User: The target is a response regulator receiver domain-containing protein from Hyphomicrobiales.

Target sequence: MRLLVCEDDFLILMNTAEMLRELGHEVEEAADGRSALAALADDAFDVLLTDVGLPDMNGVELAHRVRATTPDLPIIFASGLGDVEGFGDDASVAFVQKPYTMPALEMALAAVTRR

Starting antibody Fv, each chain numbered sequentially: VH: QVQLPESGPRLVKPSETLSLTCSVSGESITTIGYWWTWIRQHPGKGLEWIGNIVYSGYTEYSPSLKTRLTISIDTSKNQFYLRLNSATAADTAVYYCARMDPLPGPNSLSDDDAEVWGQGTTVTVSS VL: DIVMTQSPLSLPVTPGEPASISCRSSQSLENSKGDNYLDWYLQKPGQSPQLLIYLASNRFSGVPDRFSGSGSGTYFTLKISRVEAEDVGVYYCMQDFVTPPTFGQGTKVEIK

Structure prediction before any mutation:
Amino acid sequence: MRLLVCEDDFLILMNTAEMLRELGHEVEEAADGRSALAALADDAFDVLLTDVGLPDMNGVELAHRVRATTPDLPIIFASGLGDVEGFGDDASVAFVQKPYTMPALEMALAAVTRR
Amino acid sequence: QVQLPESGPRLVKPSETLSLTCSVSGESITTIGYWWTWIRQHPGKGLEWIGNIVYSGYTEYSPSLKTRLTISIDTSKNQFYLRLNSATAADTAVYYCARMDPLPGPNSLSDDDAEVWGQGTTVTVSS
Amino acid sequence: DIVMTQSPLSLPVTPGEPASISCRSSQSLENSKGDNYLDWYLQKPGQSPQLLIYLASNRFSGVPDRFSGSGSGTYFTLKISRVEAEDVGVYYCMQDFVTPPTFGQGTKVEIK
């Protein structure tokens, strides 16, 4: 799959992208919400993985903006909470807690693309 | 051709609700990719963003207006609405509705009418 | 909120001469890929605002090439290479980097 990963911490972003590439995915990296939106305007993706705490916007705000233009895009939130405002009942949304493991990322990807 | 006429009462009494309608013609308000926006312009001052709504009902509001503000959409009428409670003289302005592209890339705004504004309607809040 | 400060606030011009308007933001408008979320608008007398420049330097459809935008981070400039009589009105910069979007105070350009 082609994945968009939005994370402002450079080391976390790099490590997450490496884990996902090791799982066989293509990964585009974005370090803020506006960069993620720019990538979505230029290319198609299968899943968005986003941190909730971004420097320019909240990851929930990013997700709402994404759904306005790409309503079917699966989203994985990197959060310690199991529920995020406006997305609690969405089968194409999953949550992962930092620090991630490859099995947790794989389970989250399966959950949003199979359901 | 897309057009966005604003309508509603031109005079509002203090403490009453300011209510405006933006009627979208030339296209469906459910078109994916646009933000339906309210902006106002105060006498002798500049422009102020009020808020947006997406066809799905998701809204973003100016923090300074949020407690008094409701933006809503009726897809069956191809309209979206501004409701501002407890009007004061500070709410006297020209009110615009607009269709905006939230994902402006190098190619998205150069070749089409991705941003369209209504003509504006003046609302006066006075006793 | 990001504060947008324009200079000058009033700009009397002679047709055929260049004009320059600056805009400063209270924080950077640049994303991690180098895009700057600053737009320029012109409001001609009796009209709605119209988009001139988006993403700091891109001309909107139908905008004459005498208009150019430049700048990055916190400082931006709109230039008109040769002012024409139809260019009078109020020019606004606006940031769309952080919600809420915010406008500068406006620069009134008028023929002297």

Model: Structures and outcomes here all come from computational prediction, with nothing measured in a lab.

User: What do light N31T, S32G and Y37R do?

Model: They are predicted to weaken binding. Neither this CDR-L1 variant nor the starting design docks reliably, so contacts cannot explain why.

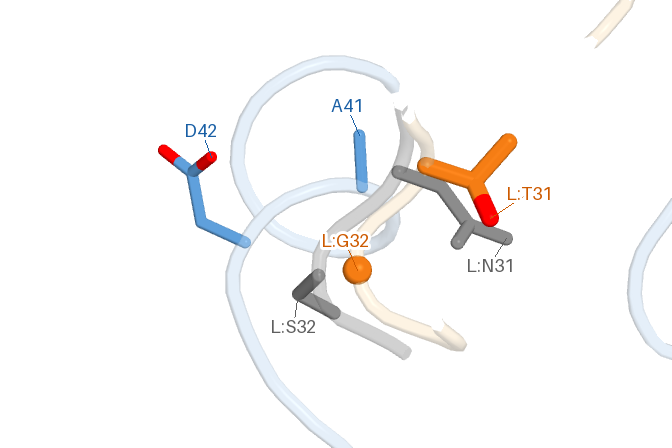
Light S32G and N31T near target A41 and D42, old binder overlaid on the new pose, with old side chains gray, new ones orange and target residues blue. The close-ups each come from a single predicted structure, whose polar contacts are dashed; some don't hold up in repeat predictions, and the text doesn't count them.

User: And light Y37Q, with F97Y and T99I in CDR-L3?

Model: The calculation disfavors them, again without a dependable pose to interpret.

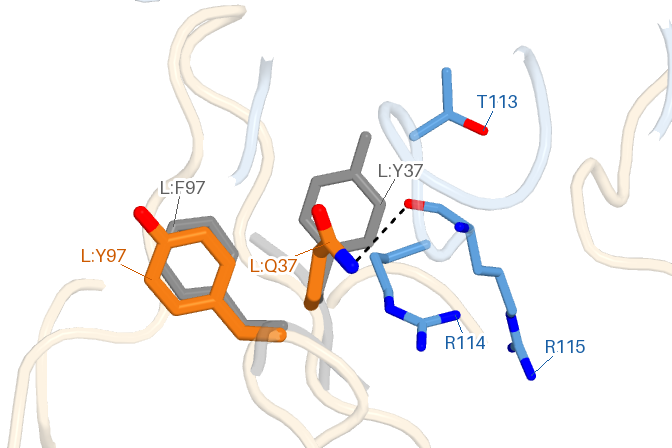
Light Y37Q and F97Y near target T113, R114 and R115, old binder overlaid on the new pose.

User: What about heavy L103W in CDR-H3, with light K33S and D96E?

Model: The modelled interaction gets weaker. Docking remains uncertain, and the starting design stays the reference.

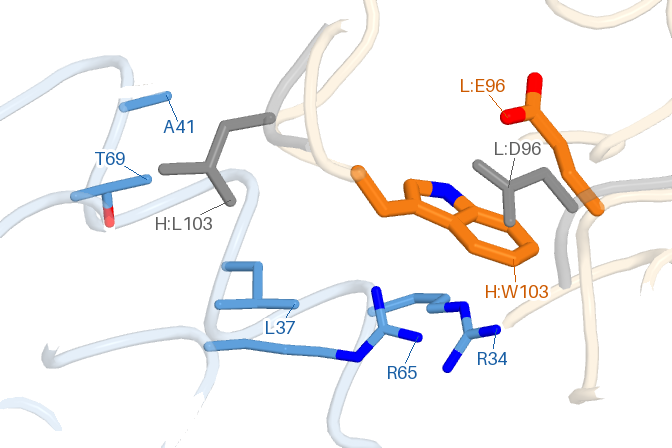
Heavy L103W and light D96E with target R34, L37, A41, R65 and T69.

User: Next, heavy I32R and G105S with light K33Y?

Model: These are predicted to strengthen binding, and this variant becomes the reference. A defined pose appears: light Y33 hydrogen-bonds to target E28 and the E29 backbone, and packs against A30, S35 and A38. Heavy R32 and S105 only graze target A68 and D42. The tyrosine, offering both ring and hydroxyl, seems the likeliest contributor, but it is not isolated.

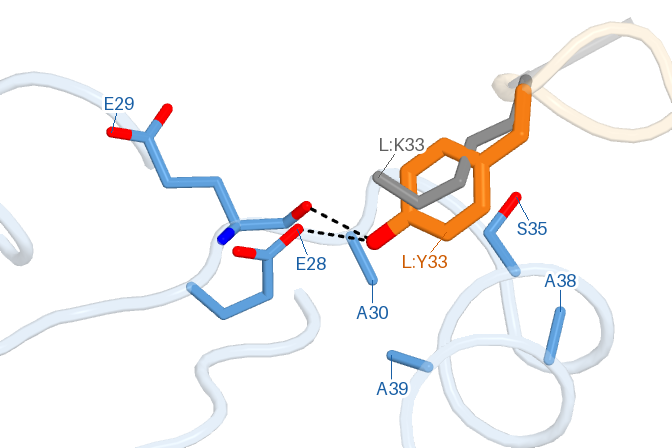
Light K33Y with target E28, E29, A30, S35, A38 and A39.

User: Heavy P102I and L103M with light N31D?

Model: Predicted binding is much weaker. In the reference, heavy P102 brushes target T69, heavy L103 rests on L37 and T69, and light N31 meets R34 and S35. The variant has no reliable pose.

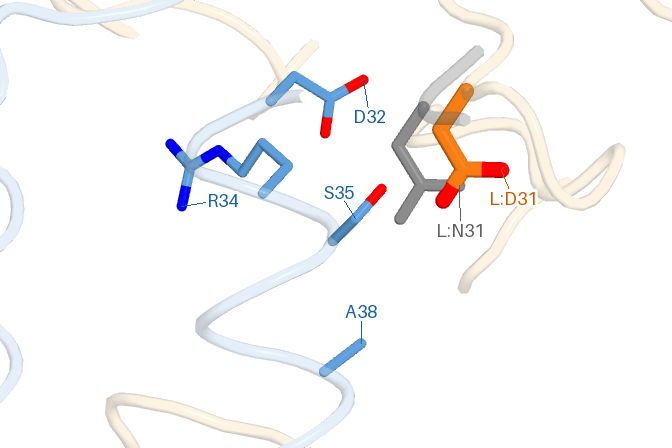
Light N31D near target D32, R34, S35 and A38, overlaid on the reference pose.

User: Suppose heavy P102I and light N31D come with heavy R32P instead?

Model: The calculation strongly favors this, making it the new reference. Heavy P32 in CDR-H1 packs against target P71, and heavy I102 against R65, A68 and T69. Heavy L103 gains target L40 and A41, and heavy P104 gains L37, suggesting a snugger nonpolar fit across the helices.

Light D31 keeps its predecessor's contacts, though it sits near the like-charged target D32. Light T99 loses a hydrogen bond to target E61, while heavy E60 escapes that residue's negative charge. The contrast with the previous variant could reflect gaining P32, keeping L103, or both.

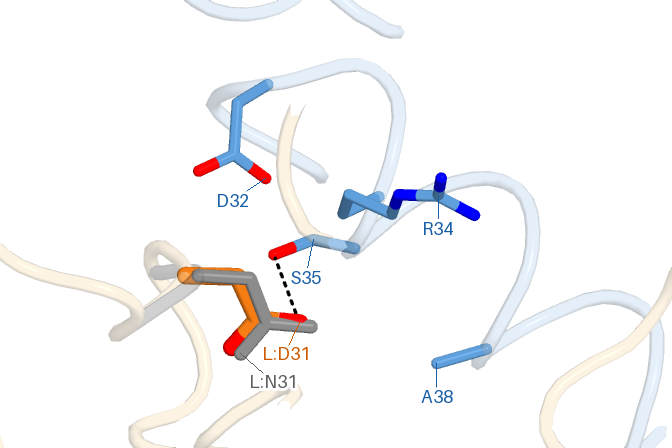
Light N31D with target D32, R34, S35 and A38.

User: How about heavy V54I in CDR-H2, with light Y37S and F97Y?

Model: The modelled interaction gets much weaker. Heavy I54 adds target H64 to its A68 contact, and light Y97 keeps the phenylalanine's contacts. However, light S37 hardly reaches target R34, where tyrosine supplied packing and a hydrogen bond. Light S32 and Y33 each lose a hydrogen bond too, so CDR-L1 may be loosening.

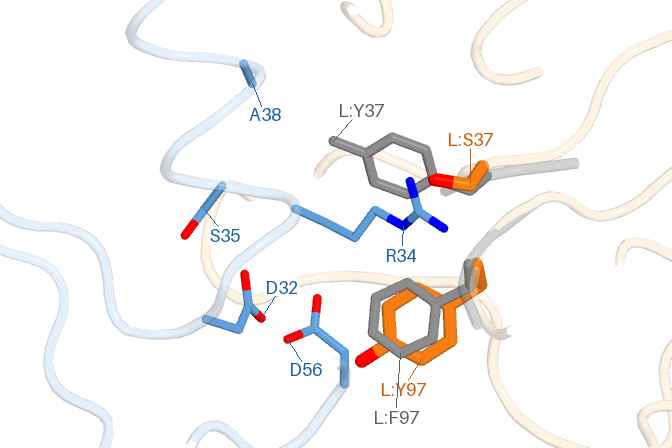
Light F97Y and Y37S with target D32, R34, S35, A38 and D56.

User: Heavy G33L with light S32N and Y37E?

Model: They are predicted to weaken binding sharply, leaving no trustworthy pose. Heavy G33 makes a backbone hydrogen bond with target A68, a close approach that leucine might obstruct. Light S32's bonds to target A31, D32 and S35, and light Y37's hold on R34, are also at stake.

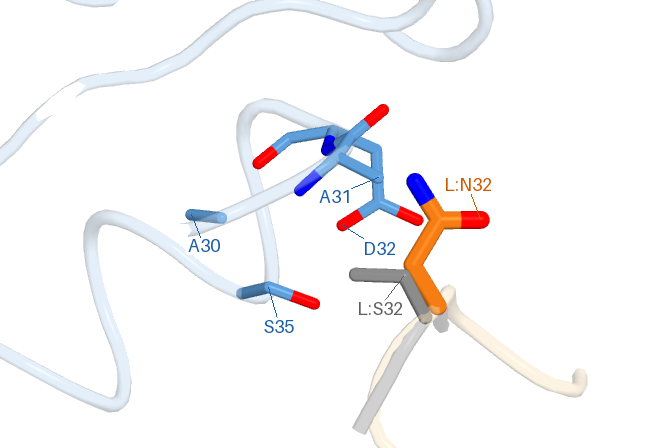
Light S32N near target A30, A31, D32 and S35, overlaid on the reference pose.

User: Light S32T, Y33G and D35Q?

Model: Predicted binding is about unchanged, so the reference stays. Light T32 retains a hydroxyl and bonds to target D32 and S35, while light residue 35 still only grazes A38. Light G33 gives up nearly all the tyrosine's contacts, and heavy P104 leaves target L37 and A38. The contacts do not explain why this costs so little.

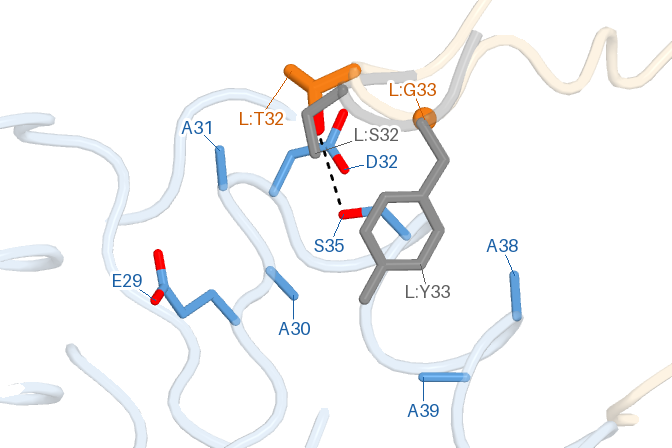
Light S32T and Y33G with target E29 through D32, S35, A38 and A39.

User: Light D31E, S32E and Y33F?

Model: These are strongly disfavored by the calculation. Light E31 gains a hydrogen bond to target S35, but light E32 brings negative charge beside target D32. Light F33, lacking the hydroxyl, touches only target S35, and light Y37 loses its bond to R34. Since the variant without the tyrosine ring fared no worse than the reference, repulsion is a plausible factor.

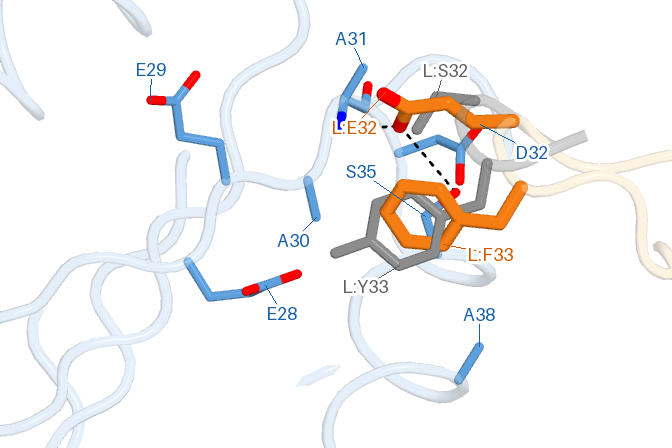
Light Y33F and S32E with target E28 through D32, S35 and A38.

User: Heavy P32G, S56D and L103I?

Model: The modelled interaction holds roughly steady, and the reference stands. Heavy G32 trades target P71 for a faint touch on A68, and heavy residue 56 has no stable contact either way. Heavy I103 keeps target L37 and T69 but loses L40 and A41, while heavy I102 and P104 also shed packing. Those outer contacts may be dispensable.

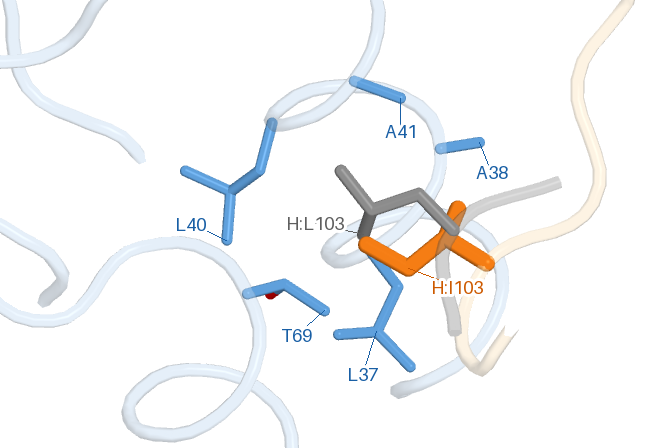
Heavy L103I with target L37, A38, L40, A41 and T69.

User: Heavy Y58T and I102M with light F97D?

Model: Predicted binding falls steeply, and docking becomes uncertain. In the reference, heavy Y58 lies against target H64, heavy I102 against R65, A68 and T69, and light F97 against R34 and D56. Aspartate could be repelled by D56, though any of the three might be responsible.

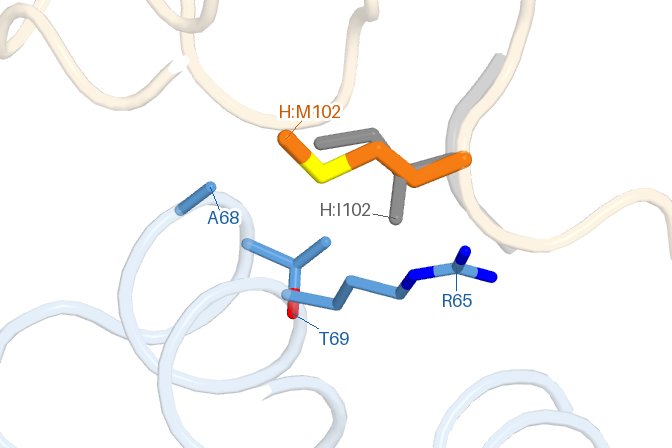
Heavy I102M near target R65, A68 and T69, overlaid on the reference pose.

User: Heavy I102V with light D31N and S32E?

Model: The modelled interaction becomes far weaker, although heavy N107 gains a hydrogen bond to target D42. The shorter heavy V102 loses target A68, light N31 only skims the surface, and heavy P104 and light Y33 lose packing. Light E32 again sits beside target D32, consistent with repulsion.

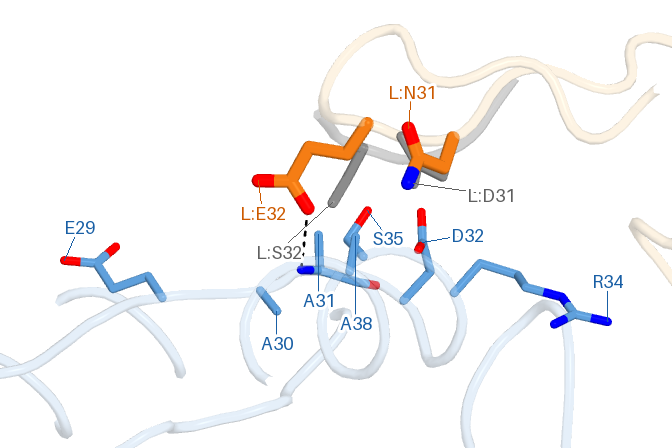
Light S32E and D31N with target E29 through D32, R34, S35 and A38.

User: Heavy W35E, Y58N and S105M?

Model: The calculation heavily disfavors them and finds no reliable pose. Heavy S105 only brushes target A41, but heavy W35 and Y58 pack against R65 and H64, and smaller polar residues probably cannot replace those rings.

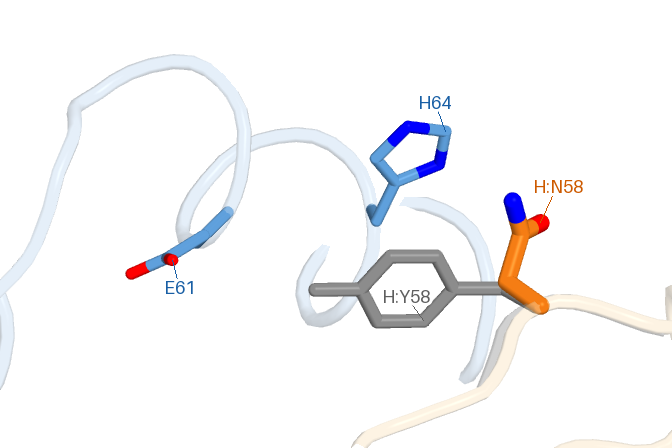
Heavy Y58N near target E61 and H64, overlaid on the reference pose.

User: Heavy Y58I and S105R with light V98I?

Model: Binding is predicted to be much weaker, with uncertain docking. Isoleucine may be a poor substitute for the ring on target H64. Added bulk at heavy 105, or where light V98 meets target D56, could also matter.

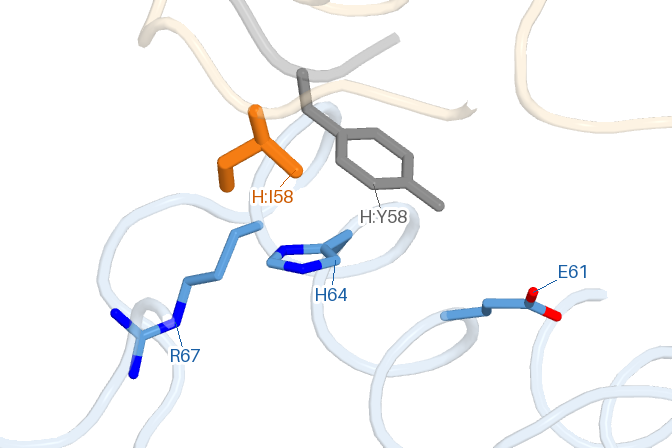
Heavy Y58I with target E61, H64 and R67.

User: Heavy Y58H and L103H with light Y33I?

Model: Predicted binding drops greatly, and no dependable pose remains. Heavy H103 puts a polar ring where leucine meets target L37, L40, A41 and T69, and light I33 cannot make tyrosine's side-chain hydrogen bonds. All variants replacing heavy Y58 lose the pose, though each carries other mutations.

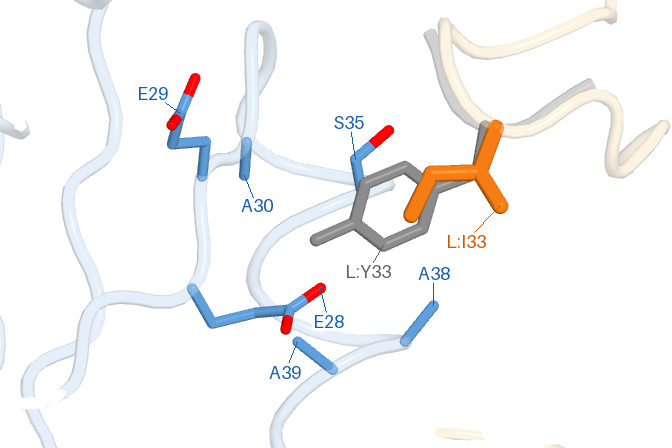
Light Y33I near target E28, E29, A30, S35, A38 and A39, overlaid on the reference pose.

User: Which design is best overall, and what does this target want?

Model: The best carries heavy I32P, P102I and G105S with light N31D and K33Y. It has a confident modelled interface and far stronger predicted binding than the start.

Its sequence: VH: QVQLPESGPRLVKPSETLSLTCSVSGESITTPGYWWTWIRQHPGKGLEWIGNIVYSGYTEYSPSLKTRLTISIDTSKNQFYLRLNSATAADTAVYYCARMDILPSPNSLSDDDAEVWGQGTTVTVSS VL: DIVMTQSPLSLPVTPGEPASISCRSSQSLEDSYGDNYLDWYLQKPGQSPQLLIYLASNRFSGVPDRFSGSGSGTYFTLKISRVEAEDVGVYYCMQDFVTPPTFGQGTKVEIK

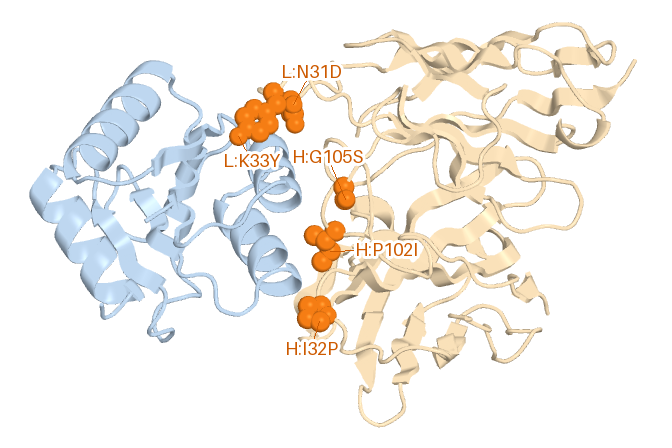
The whole final complex, target pale blue and binder pale orange, with side chains that differ from the start as orange spheres.

The predictions favor branched nonpolar residues at heavy 102 and 103 against target L37, R65, A68 and T69, glycine at heavy 33 beside A68, and aromatic heavy W35 and Y58 on R65 and H64. Target R34 is held by light Y37, F97 and a salt bridge from light D96. Target R65 forms a salt bridge with heavy E60 and a hydrogen bond with light T99. A small hydroxyl side chain at light 32 suits target D32 and S35, whereas light Y33 and heavy P32 appear replaceable in some combinations.

The calculation argues against glutamate at light 32, replacing heavy Y58 or light Y37, and enlarging heavy G33 or S105. Because mutations always come in groups, each of these preferences is an inference.